The site on this target, the 50S ribosomal protein L11 methyltransferase from a Chloroflexota bacterium, poses a mixed chemical problem. It is built from loops in which tyrosine and tryptophan rings lie among acidic side chains and exposed backbone, so a binder has to cover nonpolar surface while satisfying the polar groups beside it. The binder here is a nanobody. Every structure and every change in binding is a computer prediction, with nothing measured in the lab.

Target sequence: MKIDLYIARGDAIAEDALTVIAEGASSAGLDDAAIETIEVASDDEARALRCLGSPTIRVEGLDIEYGEREPPETTSGDRYYSTPEGWRRLPTAGMVAFAIRETRARLGGGS

Starting nanobody: QVKLQQSGGGLVQPGGSLRLSCAASESIFRFEMMGWYRQAPGNQRELVATIRRDDTTSYADSVKGRFTISRDNAKNTVYLQMNNLEPGDTAVYYCNLSNRINRTEPKEYWGQGTQVTVSS

Numbering runs sequentially along each chain and follows no antibody scheme. Each round mutates the parent, meaning the best design so far.

Round 1 makes Met33Trp in CDR1, where the methionine rests against the target's Gly86 and Trp87. With this mutation applied, predicted binding is reduced. The variant has no reliably placed complex, so its contacts are unknown. A rigid indole may be too bulky for a space that a flexible methionine fits.

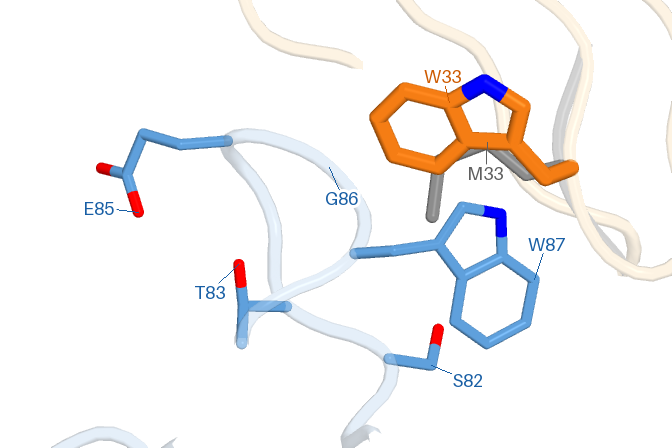
Met33Trp is laid onto the parent's pose, with the old side chain in gray, the new one in orange and target residues, including Gly86 and Trp87, in blue. Throughout, dashed lines are the polar contacts of just the one model drawn; the text follows the consensus of the predictions, so the two can differ.

Round 2 makes Glu32Leu/Arg100Met. Glu32 in CDR1 touches target Trp87. Arg100 in CDR3 forms a salt bridge with target Glu65, hydrogen-bonds to the backbone of target Tyr80 and lies against both that tyrosine and Trp87. If we introduce the pair, the prediction is looser binding. No dependable pose emerges, and the cost cannot be divided between the two lost charges.

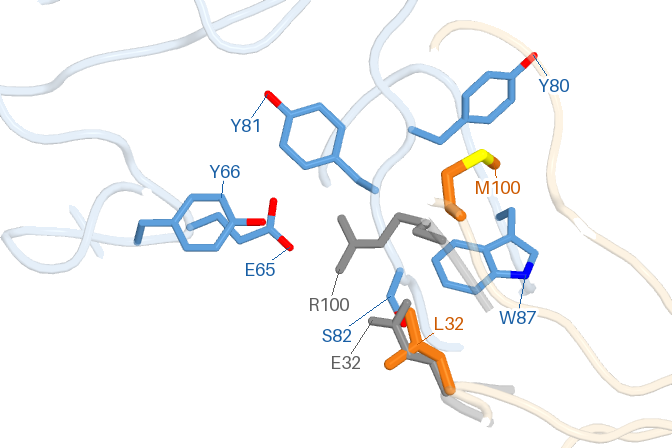
Glu32Leu/Arg100Met is overlaid on the parent's pose near target Glu65, Tyr80 and Trp87.

Round 3 makes Glu105Phe at a CDR3 position that leans on target Tyr80. Versus the parent, the variant is predicted to bind worse. Its placement is uncertain, so there is no evidence that the two rings stack. This position may prefer a flexible, polar side chain.

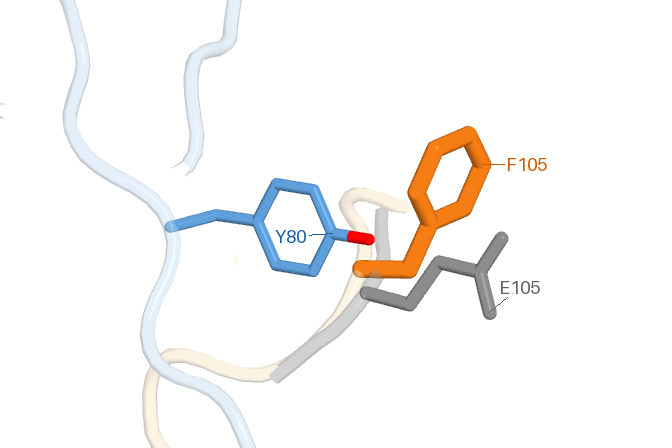
Glu105Phe is shown beside target Tyr80.

Round 4 makes Arg52Asn/Pro106Asn. Arg52 in CDR2 hydrogen-bonds to the backbone of target Ser82, and Pro106 in CDR3 sits against target Tyr80 and Trp87. Applied to this binder, the pair is predicted to be detrimental to binding. The complex is left unresolved. Asparagine has neither arginine's reach nor proline's nonpolar ring, and either loss could matter.

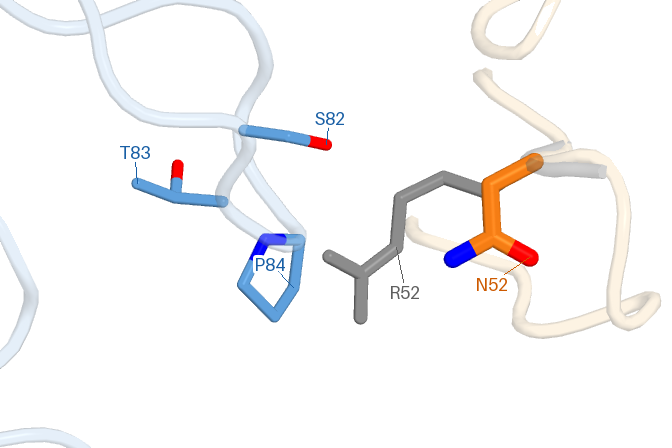
Arg52Asn is laid onto the parent's pose beside target Ser82, Thr83 and Pro84.

Round 5 makes Arg52Ser/Glu105Ile, changing the residues that meet the target's Ser82 backbone and Tyr80, respectively. Under these mutations, computed affinity goes down. No new contacts can be trusted. Serine is probably too short to keep the arginine's hydrogen bond, although a hydrophobic residue at binder position 105 may also contribute.

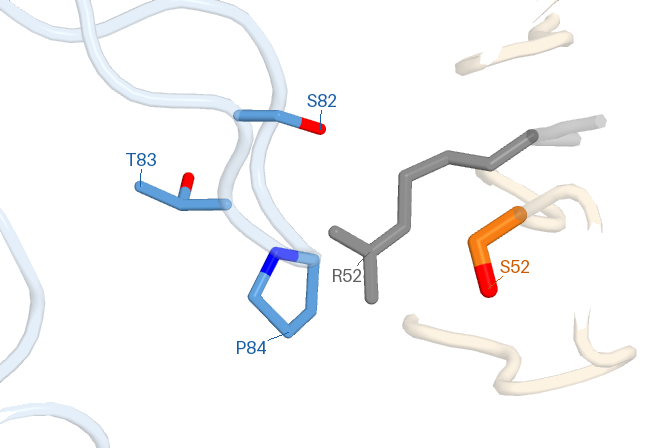
Arg52Ser is shown with target Ser82, Thr83 and Pro84.

Round 6 makes Arg52Ser/Asn102Gly, again replacing the partner of target Ser82, now along with a CDR3 asparagine that touches target Glu73. With both applied, binding is expected to be reduced. The nanobody finds no settled placement. Three weaker variants now share the loss of Arg52, which casts suspicion on it without isolating it, and glycine could also loosen CDR3.

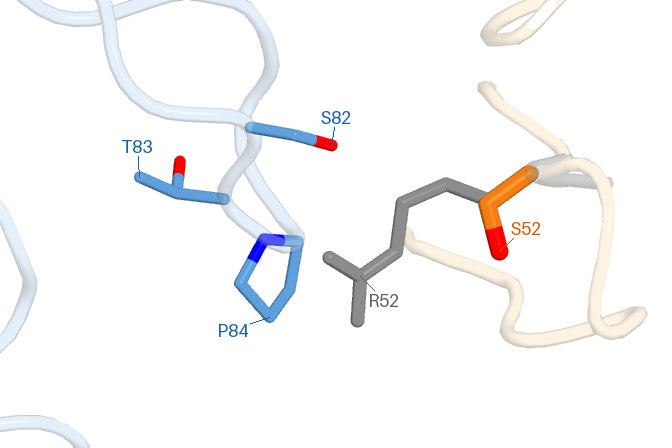
Arg52Ser is superposed on the parent's pose next to target Ser82 through Pro84.

Round 7 makes Arg100Lys, keeping a positive charge where the arginine meets target Glu65, Tyr80 and Trp87. If we introduce it, what we see is looser predicted binding. The pose is too uncertain to read. Charge alone apparently does not reproduce the arginine's role, perhaps because lysine lacks the flat guanidinium group that can donate several hydrogen bonds while lying against a ring.

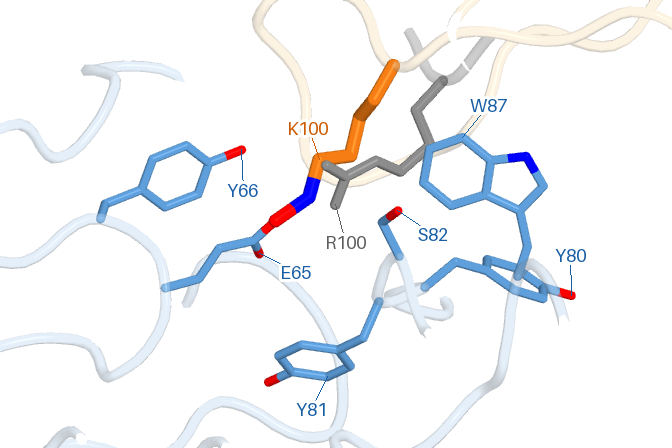
Arg100Lys is shown among target Glu65, Tyr80 and Trp87.

Round 8 makes Arg100Met alone, putting a long neutral chain in place of the salt bridge to target Glu65. Versus the parent, it binds worse in the prediction. No credible complex forms, and the mutation is evidently harmful without the Glu32Leu of round 2. Methionine may occupy the space while leaving the target's nearby polar groups unsatisfied.

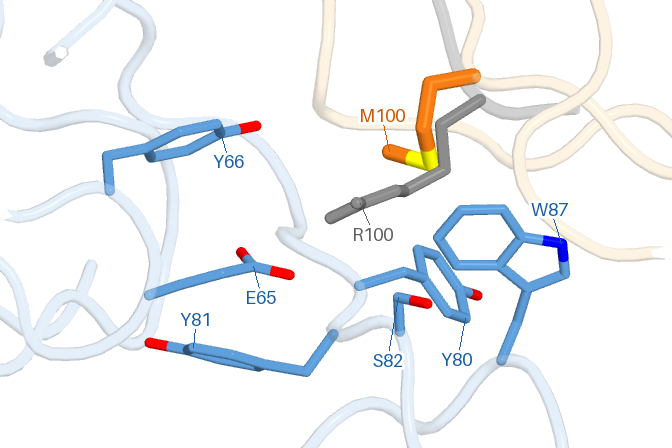
Arg100Met is shown near target Glu65, Tyr66, Tyr80 and Trp87.

Round 9 makes Glu32Asp/Arg100Tyr. Both old residues touch target Trp87, and the arginine also bonds to target Glu65 and Tyr80. Applied to this binder, the pair is predicted to harm binding. The geometry remains undetermined. Tyrosine offers a flat surface but no salt bridge, and the shorter aspartate may reach the tryptophan less well.

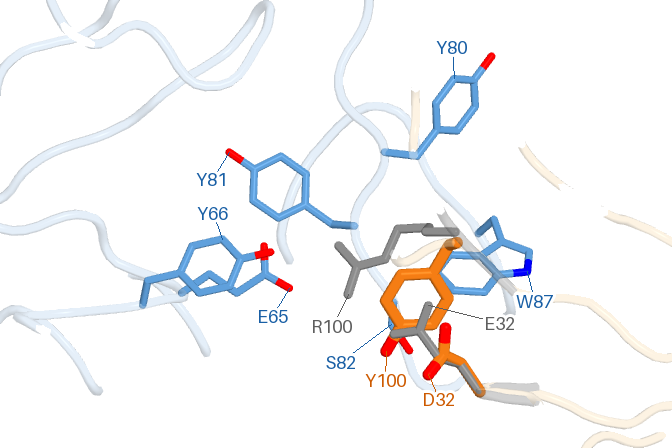
Glu32Asp/Arg100Tyr is laid onto the parent's pose by target Glu65, Tyr80 and Trp87.

Round 10 makes Thr50Val/Arg100His. Thr50 in CDR2 only grazes target Pro84, whereas Arg100 links target Glu65 with the two aromatic residues. Under this pair, predicted affinity falls. There is no trustworthy pose to inspect. Histidine, shorter and mostly neutral, seems a poor mimic of arginine, but the valine's effect is not separated.

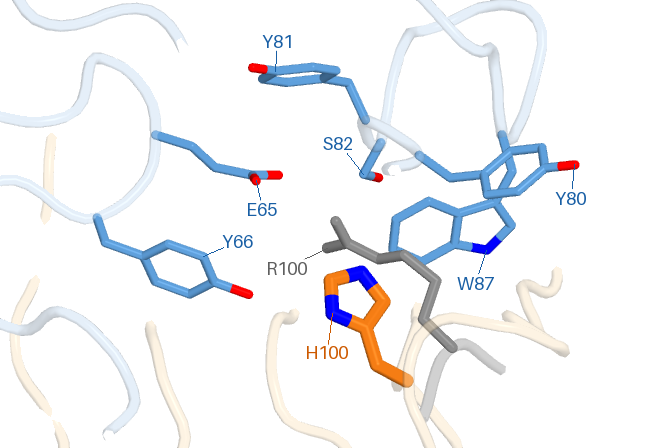
Arg100His is shown with target Glu65, Tyr80 and Trp87.

Round 11 makes Pro106Thr, replacing the ring that contacts target Tyr80 and Trp87. With it applied, modelled binding is reduced, and the starting design is still the parent. The new contacts cannot be assigned. A branched, partly polar threonine may cover the aromatic surface poorly or alter the shape of the loop.

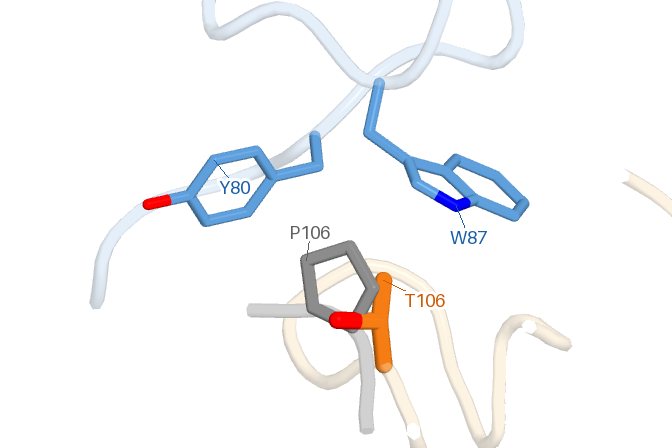
Pro106Thr is shown beside target Tyr80 and Trp87.

Round 12 makes Thr104Ser/Glu105Lys in CDR3. The threonine brushes target Asp78 and Tyr80, and the glutamate rests on that same tyrosine. If we introduce both, the prediction is tighter binding, and this variant becomes the parent. Ser104 and Lys105 keep much the same contacts, while the binder's Arg100 stops packing against target Tyr80. The contacts do not explain the gain, but swapping a negative charge for a positive one plausibly suits this acidic site.

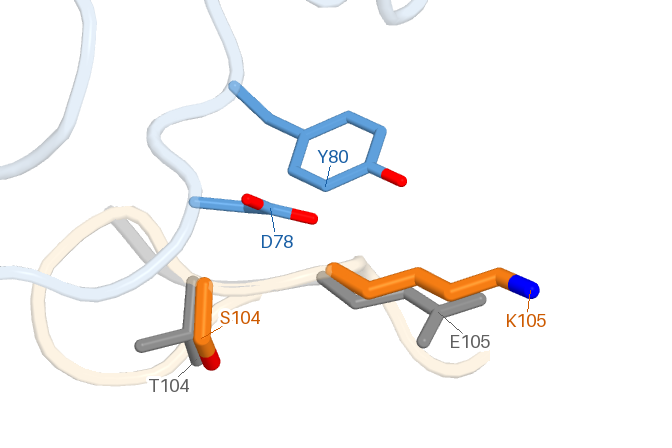
Thr104Ser/Glu105Lys is shown with target Asp78 and Tyr80.

Round 13 makes Thr50Pro/Ser58Ala in CDR2. In this parent Thr50 has no consistent target contact, and Ser58, which began with a hydrogen bond to the backbone of target Pro84, now only skims that residue. Versus the parent, the pair is predicted to bind better and is carried forward. Both Pro50 and Ala58 settle against target Glu85. Compact nonpolar groups may fit this turn better than underused hydroxyls, though neither mutation can be credited alone.

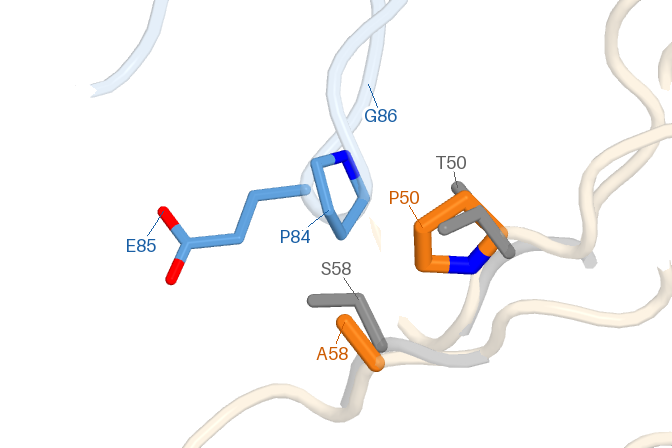
Thr50Pro/Ser58Ala is shown near target Pro84, Glu85 and Gly86, with the old binder laid onto the new pose.

Round 14 makes Ala58Leu/Pro106Asn. The alanine touches target Glu85, and the proline touches target Tyr80 and Trp87. Applied to this binder, the pair is predicted to be severely detrimental. No reliable arrangement is found. Leucine could crowd the target's turn, and asparagine could leave a polar amide against the rings.

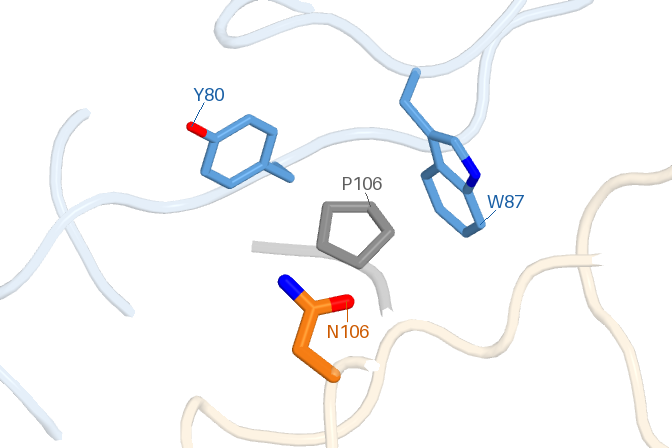
Pro106Asn is overlaid on the parent's pose beside target Tyr80 and Trp87.

Round 15 makes Lys105Glu, restoring the original residue next to target Tyr80 while the binder keeps Ser104. Under this mutation, computed affinity goes down, so lysine stays. Glu105 still lies against the tyrosine, and the binder's Arg100 even regains its packing there. This isolates a benefit of lysine over glutamate, which probably comes from electrostatics rather than from added contact.

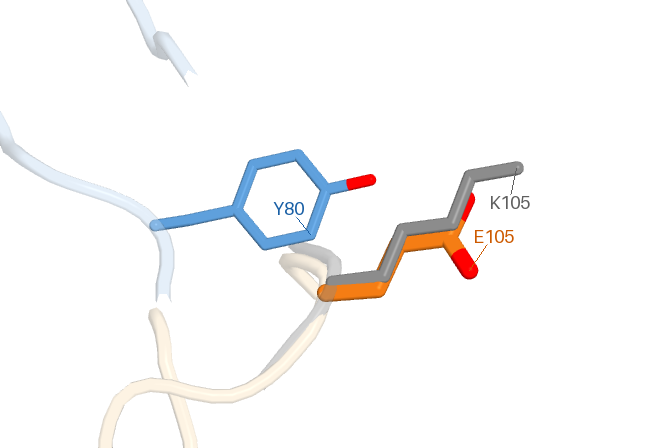
Lys105Glu is shown next to target Tyr80.

Round 16 makes Glu32Tyr/Met33Tyr in CDR1. The glutamate contacts target Trp87, and the methionine now touches target Ser82, Gly86 and Trp87. With both applied, predicted binding is greatly reduced. The variant cannot be placed with any certainty. Together with round 1, this suggests that CDR1 has little room for large rings here.

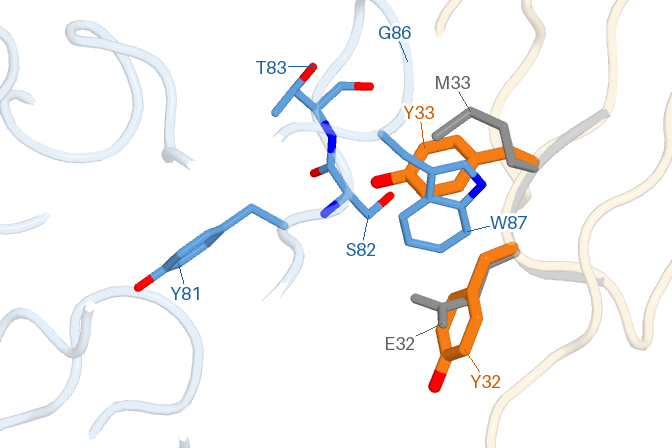
Glu32Tyr/Met33Tyr is laid onto the parent's pose near target Ser82, Gly86 and Trp87.

Round 17 makes Glu32Val/Arg103Tyr. Glu32 touches target Trp87. Arg103 in CDR3 hydrogen-bonds to the backbones of target Leu52 and Glu73, lies against target Leu52, Tyr66 and Arg79, and pairs its main chain with that of target Tyr80. If we introduce the pair, we see far looser predicted binding. No convincing pose remains. Tyrosine is unlikely to bridge two backbone sites as arginine does, although the valine may share the blame.

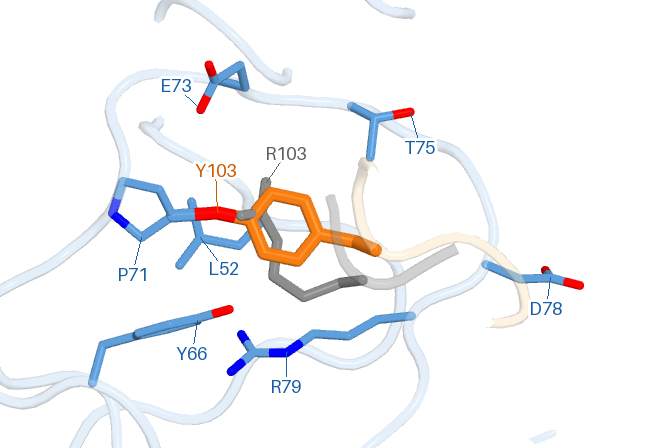
Arg103Tyr is shown among target Leu52, Tyr66, Glu73 and Arg79.

Round 18 makes Pro106Leu, at the CDR3 position facing target Tyr80 and Trp87. Versus the parent, it is predicted to bind better and becomes the new parent. Leu106 keeps both aromatic contacts. Elsewhere in the binder, Arg100 again packs against target Tyr80, Lys105 leaves that ring, and Ser104 gains a hydrogen bond to the backbone of target Asp78. Leucine probably offers nonpolar surface that threonine could not, while letting the loop adjust.

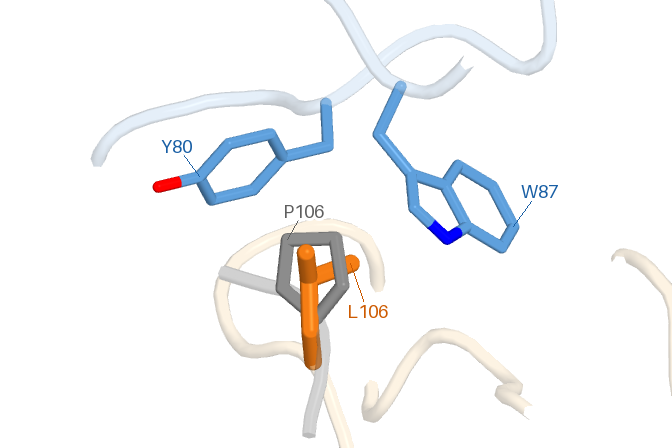
Pro106Leu is shown with target Tyr80 and Trp87.

Round 19 makes Arg100Ser/Leu106Pro. Both old residues lie against target Tyr80 and Trp87, and the arginine also bonds to target Glu65 and the Tyr80 backbone. Applied to this binder, the pair is predicted to be roughly neutral, and the parent is kept. Ser100 touches only the tryptophan, while Pro106 meets both rings. The binder's Glu32 gains packing and a hydrogen bond with target Ser82, and its Lys105 returns to target Tyr80. Its Pro50 loses target Gly86, and its Ser104 loses the bond to target Asp78. The salt bridge thus appears dispensable in this background, perhaps because a small serine lets neighbours compensate in a way the larger replacements, tried on the starting design, did not.

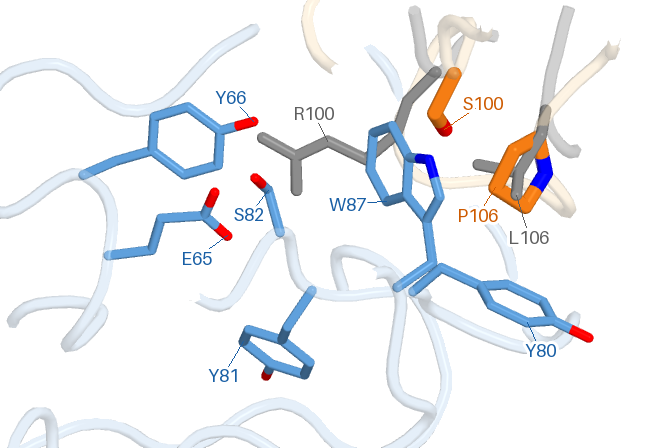
Arg100Ser/Leu106Pro is shown near target Glu65, Tyr80 and Trp87.

The best design overall is the parent from round 18, carrying Thr50Pro/Ser58Ala/Thr104Ser/Glu105Lys/Pro106Leu. It is predicted to bind far better than the starting nanobody, and its interface is modelled with confidence.

Final sequence: QVKLQQSGGGLVQPGGSLRLSCAASESIFRFEMMGWYRQAPGNQRELVAPIRRDDTTAYADSVKGRFTISRDNAKNTVYLQMNNLEPGDTAVYYCNLSNRINRSKLKEYWGQGTQVTVSS

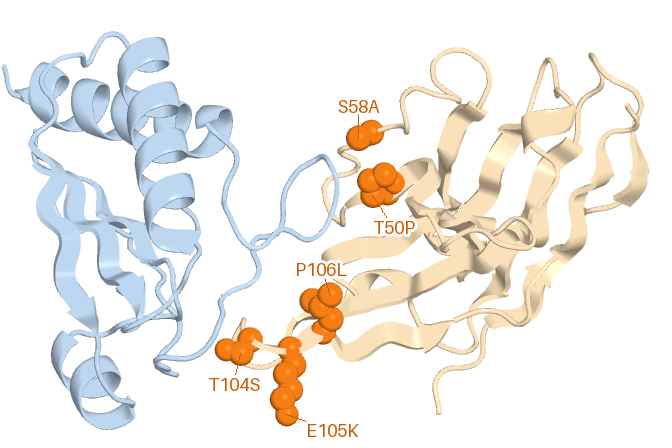
The whole final complex is shown with the target in pale blue, the binder in pale orange and the side chains that differ from the start as orange spheres.

The predictions favor a binder that surrounds the target's Tyr80 and Trp87 and hydrogen-bonds to the loop backbone around them. On the binder, Leu106 and Arg100 cover both rings, while Glu32, Met33 and Ser98 close around the tryptophan, the serine adding a hydrogen bond. Position 106 does best with a nonpolar side chain, leucine ahead of proline. At position 100, arginine pairs with target Glu65 and is preferred to lysine or methionine, though serine is tolerated alongside Pro106 in the improved binder. The binder's Arg52 and Arg103 supply long donors to the target backbone and look worth keeping, with the caveat that each was changed only in pairs.

Around that core, the predictions favor compact Pro50 and Ala58 together against target Glu85, and lysine over glutamate at binder position 105, next to a Ser104 that reaches the backbone of target Asp78. They disfavor large rings at binder positions 33 and 105 and threonine at 106. On the weaker evidence of paired mutations, they also argue against tyrosine at 32, 100 or 103, histidine at 100, leucine at 58 and asparagine at 106.